User: The target is a sulfotransferase family protein from Gemmobacter.

Target sequence: MPVYTIAGRRILFVHVPKTGGMAISAALQQAGDMRFDAPVRHDGHRFQPRHAAADTITSFYDTDWFDFIFLVVRDPVARAVSEYRYQRRKSGLHLARLIGFDTWLARALSRSAKDPSHRDNHFRPQTDFLLPQAQVFRYEDGLSAPLEALSALTGLDLTARLALRNPSPEPPFTPSDRSLDRLATAYRRDFETFGYPRPCP

Starting antibody Fv, with heavy (HC) and light (LC) chains each numbered sequentially: VH: QVQLQQSGAELVKPGASVKISCKASGYTFDYYTINWVKQRPGKGLEWIGQIYPGGGLTNYNGKFKGKATLTADKSSSTAYMQFSSLTSEDSAVYFCAREDLDTQRGLEYWGQGTTLTVSS VL: DIQMTQTTSSLSASLGDRVSISCRASQDVDDDLNWYQQKPDGTVKLLIHYISSLHSGVPSRFSGSGFGTDYSLTITNLEQEDIATYFCQQDNSSPWTFGAGTKLEIK

In silico complex, binder last:
């Protein structure tokens, strides 16, 4: 999970998988460095996974230390499709290249129900990343929005650093009615908390 | 307990063929990929390719296409790598390693390695 | 092919030290960056997957970080058993490629 100091401001970007975080992190990395001077709890495990959920973050950090905490969330259906397309673009033999989206999703959600950290939180509900102090941005509103907020905070123009990372995706498709039901159930809190329309079969 | 037990060291002449085995135990062989990795002395690691025994699928590093052939026998839970037309450049330690094609958490379990020496 | 560069081929440190081993990819590898440990007897173990996620059974004194093209493995409170060669590896694009390794020695 990226911790930055930019123009003297202490920033925590809670990196939810498949919500445009790579573009955000690239912009932050050009403007500042990852910081190690954030107060950390030295008890037990010092592991800091890139996609740490809120409970892991609070176990490592005093979140009051940060000047700005934010995350980017995304429509849960679009996020699941993005994960499938990401896995299909990965080289090597893996399930996303061997089976279709509906079968892949059913297996992924079943494994995530048994182990919420399955695939390093890539299937974890986005509400699990939400800290009380965090400002929430929606992917659908554009990735310039969080960078504009950071630019106002730091006095730097961070929006000029935004770049698209792989602008040639596979053609769009619509998940089956069965898959939409699975997503609506598994990510119910995401739809409700972040104001996304629940999919209707 | 997951184990990958490789066949013993091989000393062969240039131009020969060799077949190295990797016997799996402690898990369902058909559900995971077996990857093969080459290590020459003082060199890093090179990925050769992978086999998915459950589907009979292979994927090769292009550098090793035509040189290495990956096969698997599901009834004995054993993966094989066969080299043809051996040269001194093929002298190395060869590892097999398992990856879960669903979680994709890297090469989680490794065999002990098989030393291949090609000498004239 | 994606080239993985570990510029430090060997590193000497004392027991109890903190060390960091660097790895640079020739292009962004997303989350697909792993670290392996090879002991002097030749045995290889996965330490870290997805840049920073510890593999089961790996001591918490190991940590991984990085983004874009620059990655690091950090070991704190070095112990005698940490004598090994450490490799970064990408599995984003075929062929999967490894760094040349960084050999860690204890003074």
């Amino acid at each position: 999970m990226p911790v930055y100091t930019i123009a003297g401001r202490r920033i925590l970007f809670v990196h939810v998988p498949k919500t445009g975080g790579m573009a955000i992190s690239a912009a932050l990395q050009q403007a500042g460095d990852m910081r190690f001077d954030a107060p950390v709890r030295h008890d037990g495990h010092r592991f800091q996974p890139r996609h740490a959920a809120a409970d892991t973050i609070t176990s490592f950090y005093d979140t009051d230390w940060f000047d700005f905490i934010f995350l980017v969330v995304r429509d849960p259906v679009a996020r699941a499709v993005s994960e499938y397309r990401y896995q299909r673009r990965k080289s090597g033999l893996h399930l996303a290249r061997l089976i279709g989206f509906d079968t892949w999703l059913a297996r992924a959600l079943s494994r995530s129900a048994k182990d919420p950290s399955h695939r390093d939180n890539h299937f974890r509900p986005q509400t699990d990343f939400l800290l009380p102090q965090a400002q929430v941005f929606r992917y659908e509103d554009g990735l310039s929005a969080p960078l504009e907020a950071l630019s106002a905070l730091t006095g730097l123009d961070l929006t000029a650093r935004l770049a698209l990372r792989n602008p040639s995706p596979e053609p769009p498709f619509t998940p089956s009615d069965r898959s939409l039901d699975r997503l609506a159930t598994a990510y119910r809190r995401d739809f409700e908390t972040f104001g996304y329309p629940r999919p209707c079969p | 307990q997951v184990q990958l037990q490789q066949s013993g060291a091989e000393l062969v002449k240039p131009g020969a063929s060799v077949k190295i085995s990797c016997k799996a135990s402690g898990y369902t062989f058909d559900y995971y990929t077996i990857n093969w990795v080459k290590q020459r002395p003082g060199k890093g690691l090179e990925w050769i390719g992978q086999i998915y025994p459950g589907g009979g699928l292979t994927n090769y590093n292009g550098k090793f296409k035509g040189k290495a052939t990956l096969t698997a026998d599901k009834s004995s839970s054993t993966a094989y790598m066969q080299f043809s037309s051996l040269t001194s450049e093929d002298s190395a330690v060869y590892f097999c390693a398992r990856e879960d094609l669903d979680t994709q958490r890297g090469l989680e379990y490794w065999g002990q390695g098989t030393t291949l020496t090609v000498s004239s | 092919d994606i080239q993985m560069t570990q510029t430090t081929s060997s590193l000497s440190a004392s027991l109890g030290d903190r060390v960091s081993i660097s790895c640079r990819a020739s292009q962004d590898v997303d989350d697909d960056l792993n670290w392996y440990q090879q002991k002097p007897d030749g045995t290889v173990k996965l330490l870290i997957h997805y840049i920073s996620s510890l593999h089961s059974g790996v001591p918490s004194r190991f940590s991984g970080s990085g983004f874009g093209t620059d990655y690091s493995l950090t070991i704190t409170n070095l112990e005698q058993e940490d004598i090994a060669t450490y490799f970064c590896q990408q599995d984003n694009s075929s062929p999967w490629t490894f760094g040349a390794g960084t050999k860690l020695e204890i003074k």

All structures and binding effects here are computed, not measured.

In the first trial, is HC Q104D likely to harm binding?

Expert: Yes, likely harmful. Gln104 hydrogen-bonds to target Lys90 and His94 and packs against His94. Asp forms salt bridges with Lys90 and Arg119, but the His94 packing goes, as does HC Gln50's contact with target Gly92. The added charge apparently cannot compensate.

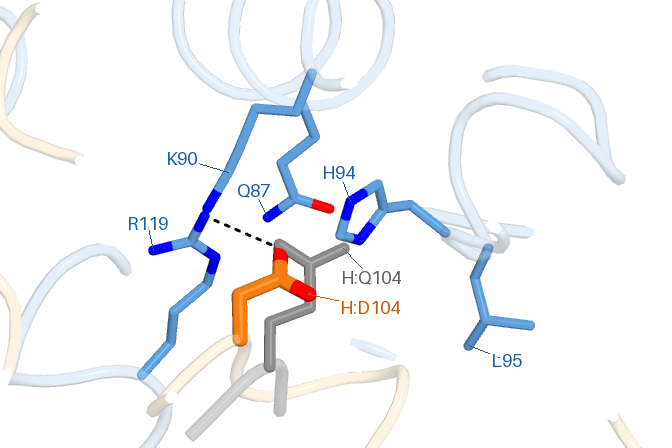
HC Q104D near target Lys90, His94 and Arg119, with the old side chain gray, the new one orange and the target blue. Only one of the repeated predictions is pictured each time, with dashes for its possible hydrogen bonds; the text goes by what most predictions agree on, which may be fewer bonds.

User: What's LC S52I likely to do to binding?

Expert: Likely enhance it, so this becomes the parent. Ser52 only grazes the target's Phe47–Arg50 loop, and Ile makes no stable contact. The benefit may come from a shifted pose, in which LC Asp28 pairs with target Arg50 and LC Asp30 hydrogen-bonds to target Tyr86.

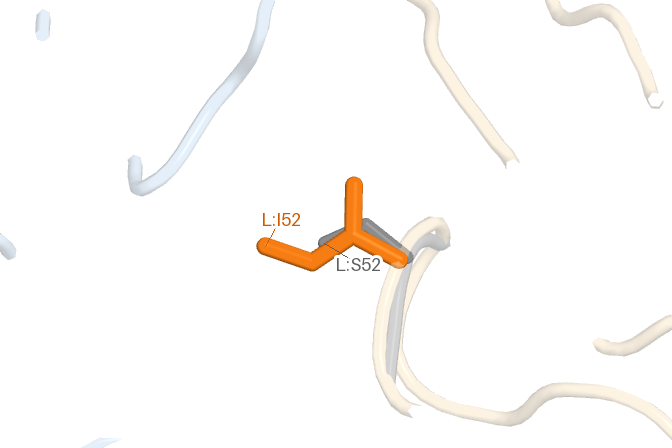
LC S52I, with the old binder overlaid on the new pose.

User: Is binding lost with LC Y50D?

Expert: Yes, predicted binding declines sharply. Tyr50 lies against target Arg119 and Asp120, while Asp holds on to neither. It probably lacks the ring's reach and may be repelled by Asp120.

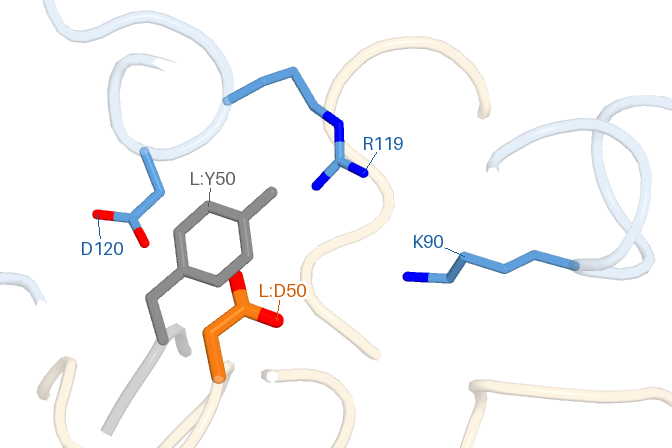
LC Y50D near target Arg119 and Asp120.

User: Is LC D91Y likely to be harmful?

Expert: Yes, it likely is. Asp91 only brushes target Lys90. Tyr reaches target Asp120 with a hydrogen bond, but LC Tyr50 stops packing on target Arg119, perhaps crowded by the new ring.

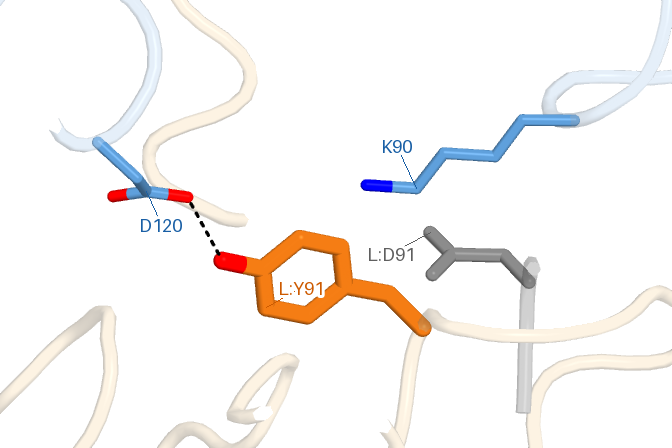
LC D91Y near target Lys90 and Asp120.

User: What's LC D31E likely to do?

Expert: Likely diminish binding. Asp31 packs against target Arg50 and forms a salt bridge with it. The longer Glu bonds to target His51 and His122 instead, and the pose moves, costing HC contacts with target Leu95 and Arg111. Length seems to matter even with the charge kept.

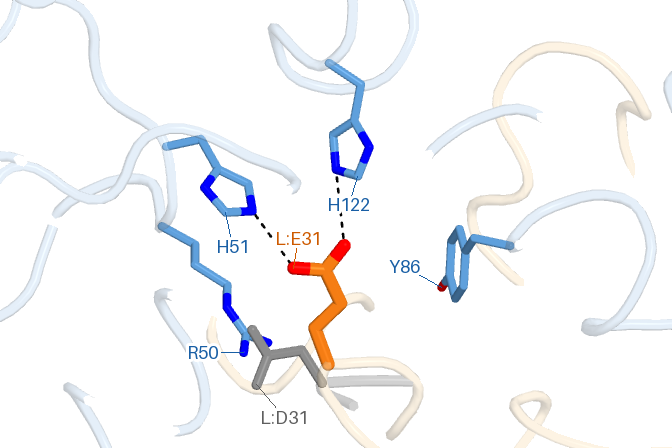
LC D31E near target Arg50, His51 and His122, with the old binder overlaid on the new pose.

User: Is binding lost with HC L57V + LC D30N + LC I51F?

Expert: Yes, it is predicted to fall steeply, and no reliable pose emerges. In the parent, Leu57 packs on target Leu93 and Leu98, Asp30 engages target Arg50 and Tyr86, and Ile51 has no lasting contact. The blame cannot be assigned to one mutation.

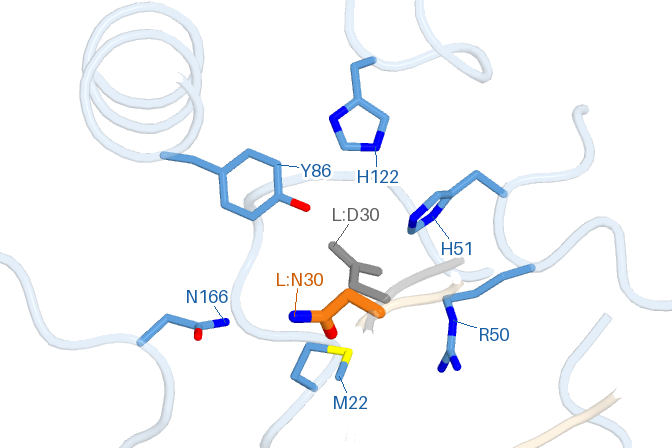
LC D30N near target Arg50 and Tyr86, with the variant overlaid on the parent's pose.

User: Is HC D102T likely to hurt?

Expert: Yes, likely badly. Asp102 forms salt bridges with Arg107 and Arg111 on a target helix. Neutral Thr cannot, and the complex no longer models convincingly, which suggests this charge is an anchor.

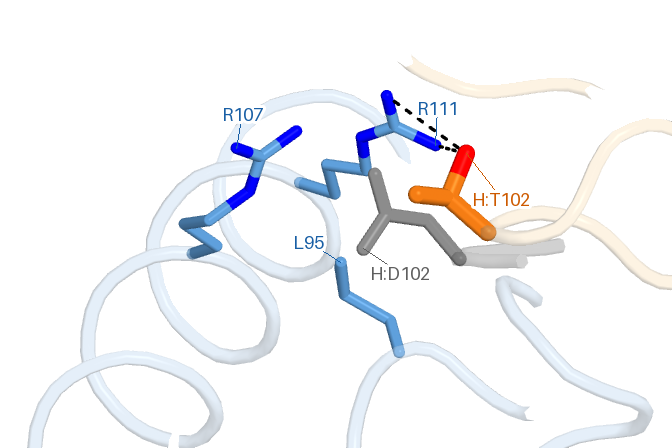
HC D102T near target Arg107 and Arg111.

User: What's HC L101V likely to do to binding?

Expert: Likely enhance it, making this the parent. Leu101 touches only target Leu95. Val packs against His94, Leu95 and Leu98 and makes a backbone hydrogen bond with Leu95. In this background, the smaller side chain may let the loop settle closer.

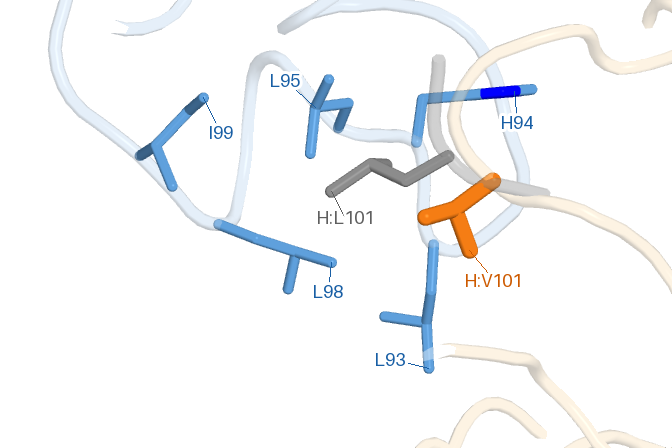
HC L101V near target His94, Leu95 and Leu98.

User: Is binding lost on reverting with LC I52S?

Expert: Yes, it is expected to decline. In this parent, Ile52 rests on target Pro49. Ser bonds to the target's Arg50 backbone instead, but the pose shifts and salt bridges to target Arg50 and Asp115 break. Ile again seems to support a better pose.

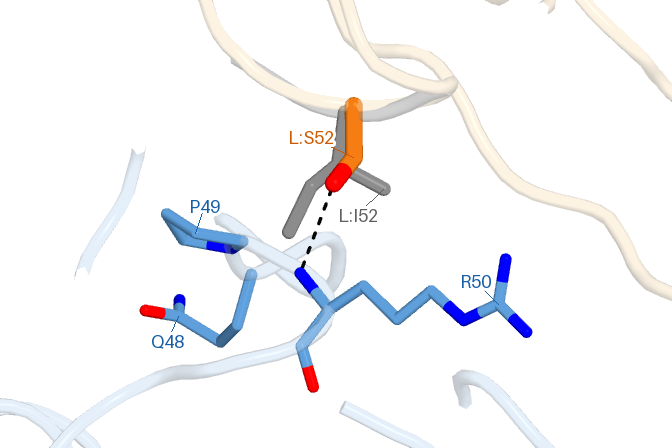
LC I52S near target Pro49 and Arg50, with the old binder overlaid on the new pose.

User: Is HC T103E likely to be harmful?

Expert: Yes, likely harmful. Thr103 skims target Arg111, His118 and Arg119. Glu gains a salt bridge with Arg111, but HC Gln104 loses its packing on Arg119 and HC Arg105 its pairing with target Asp115. The longer, charged side chain may unsettle its neighbors.

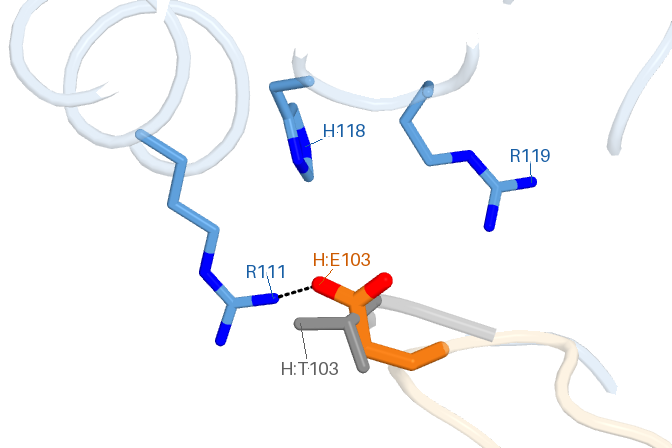
HC T103E near target Arg111, His118 and Arg119.

User: What's LC D31N likely to do?

Expert: Likely diminish binding greatly. Asn avoids the like-charge encounter with target Asp120 and hydrogen-bonds to both it and Arg50, but gives up the Arg50 salt bridge. Taken with the Glu result, this suggests the site needs a short acid.

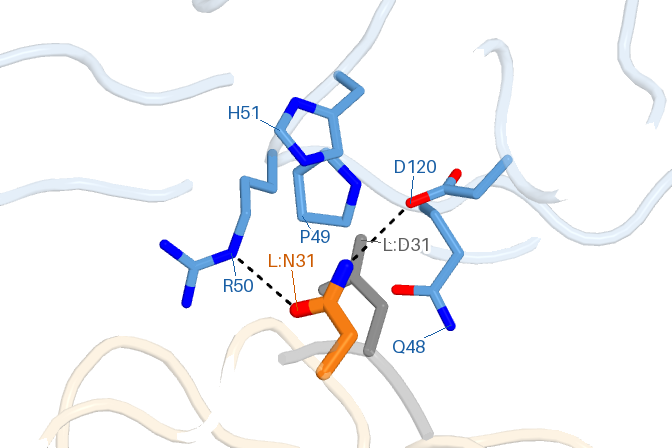
LC D31N near target Arg50 and Asp120.

User: Is binding lost with LC D30G?

Expert: Yes, predicted binding declines. Asp30 pairs with target Arg50 and hydrogen-bonds to target Tyr86. Gly has no side chain to do either, which probably explains why the pose moves.

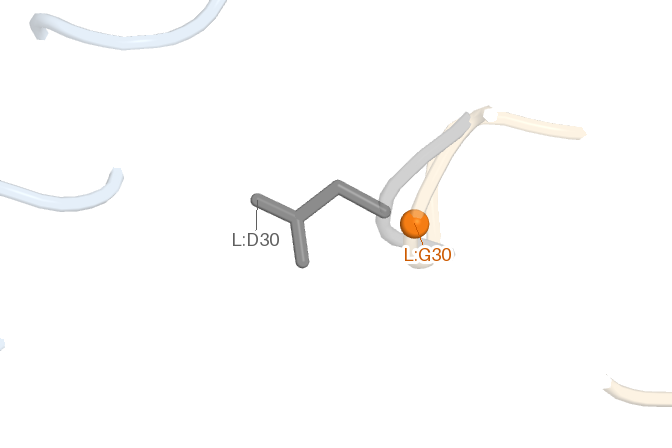
LC D30G, with the old binder overlaid on the new pose.

User: Is HC V101L + HC T103E + LC S56I likely to be harmful?

Expert: Yes, likely very harmful. Leu101 keeps Val's contacts and adds target Leu93, Glu103 engages target His118, and LC position 56 stays off the target. HC Gln104, however, lets go of target His94 and Arg119. Glu103 is a suspect, having ranked worse alone, but this trial doesn't isolate it.

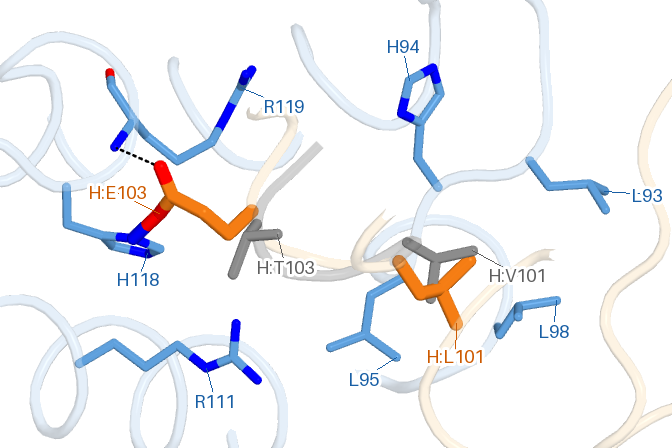
HC V101L + HC T103E near target His94, Leu95, Arg111 and His118.

User: What's HC F29S + HC V101L + LC S56I likely to do?

Expert: Likely enhance binding, so this becomes the parent. HC position 29 and LC position 56 make no stable contact before or after, and Leu101 retains only the packing on target Leu95. Meanwhile, HC Tyr31 settles against target Leu95, Ile99 and Arg107. Ser29 might free that loop to move, though no single mutation can take the credit.

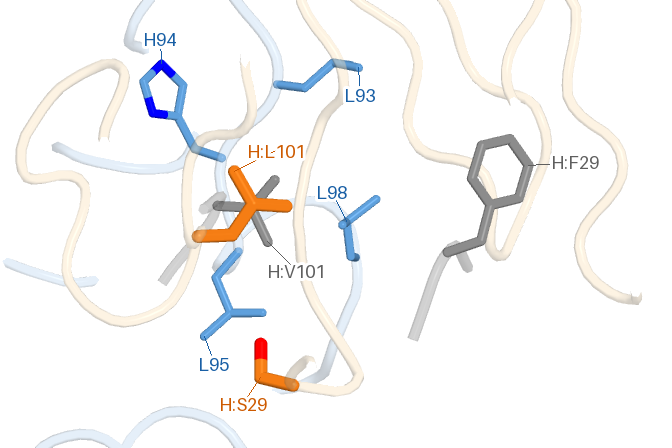
HC V101L + HC F29S, with target Leu93, His94, Leu95 and Leu98.

User: Is binding lost with HC D102N?

Expert: Yes, it is predicted to drop sharply. Asn hydrogen-bonds to target Arg107 and still lies against Arg111, but Asp's salt bridges are gone. Since Asn is nearly the same shape, the charge is probably what counts.

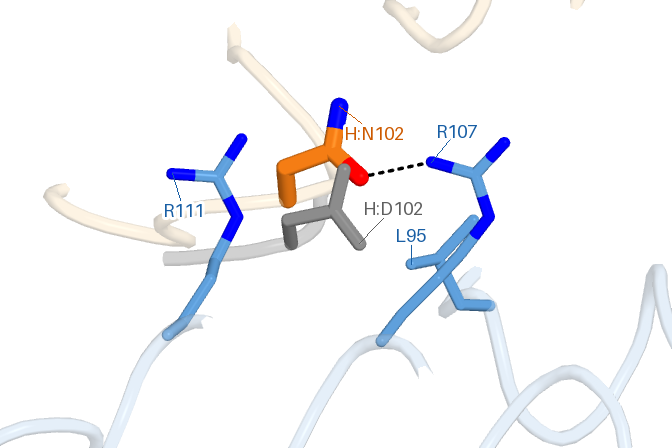
HC D102N near target Arg107 and Arg111.

User: Is HC L101V likely to harm this parent?

Expert: Yes, likely harmful, so Leu stays. Both residues pack on target Leu95, and Val gains none of the extra contacts it made earlier. The contacts don't explain the decline, but the preference here evidently depends on the other mutations.

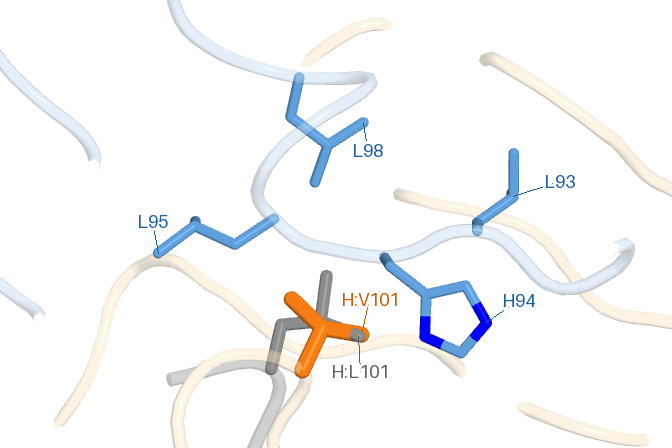
HC L101V near target His94, Leu95 and Leu98.

User: Which design comes out best, and what does this target want?

Expert: The best carries HC F29S + LC S52I + LC S56I. It has a confidently modelled interface and is predicted to bind far better than the start.

Final sequence: VH: QVQLQQSGAELVKPGASVKISCKASGYTSDYYTINWVKQRPGKGLEWIGQIYPGGGLTNYNGKFKGKATLTADKSSSTAYMQFSSLTSEDSAVYFCAREDLDTQRGLEYWGQGTTLTVSS VL: DIQMTQTTSSLSASLGDRVSISCRASQDVDDDLNWYQQKPDGTVKLLIHYIISLHIGVPSRFSGSGFGTDYSLTITNLEQEDIATYFCQQDNSSPWTFGAGTKLEIK

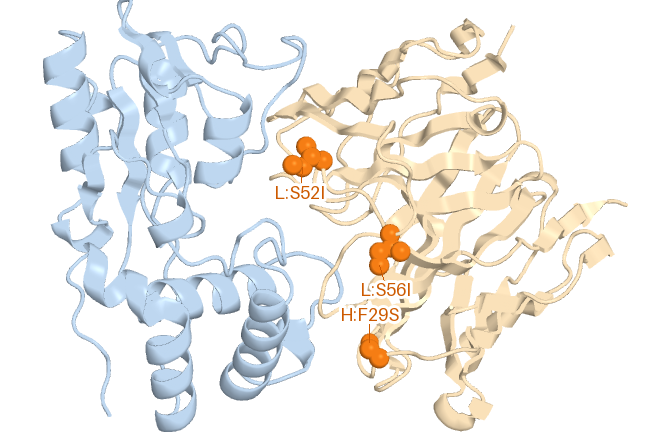
The final complex, with the target pale blue, the binder pale orange and side chains changed from the start as orange spheres.

The predictions favor acids facing the target's arginines: HC Asp102 for Arg107 and Arg111, and LC Asp31 and Asp30 for Arg50. They favor a ring at LC position 50 against target Arg119 and Asp120, with neutral HC Gln104 reaching target His94 and Arg119.

The target's hydrophobic patch of Leu93, Leu95, Leu98 and Ile99 is covered by HC Tyr31, Tyr52, Leu57 and position 101, where Leu or Val is preferred depending on the background. Ile at LC position 52, beside target Pro49, is favored over Ser.

The predictions disfavor neutralizing those aspartates, lengthening LC Asp31, putting a bulky ring at LC position 91, or adding acids at HC positions 103 and 104 or LC position 50. A new salt bridge can cost more in neighboring contacts than it brings.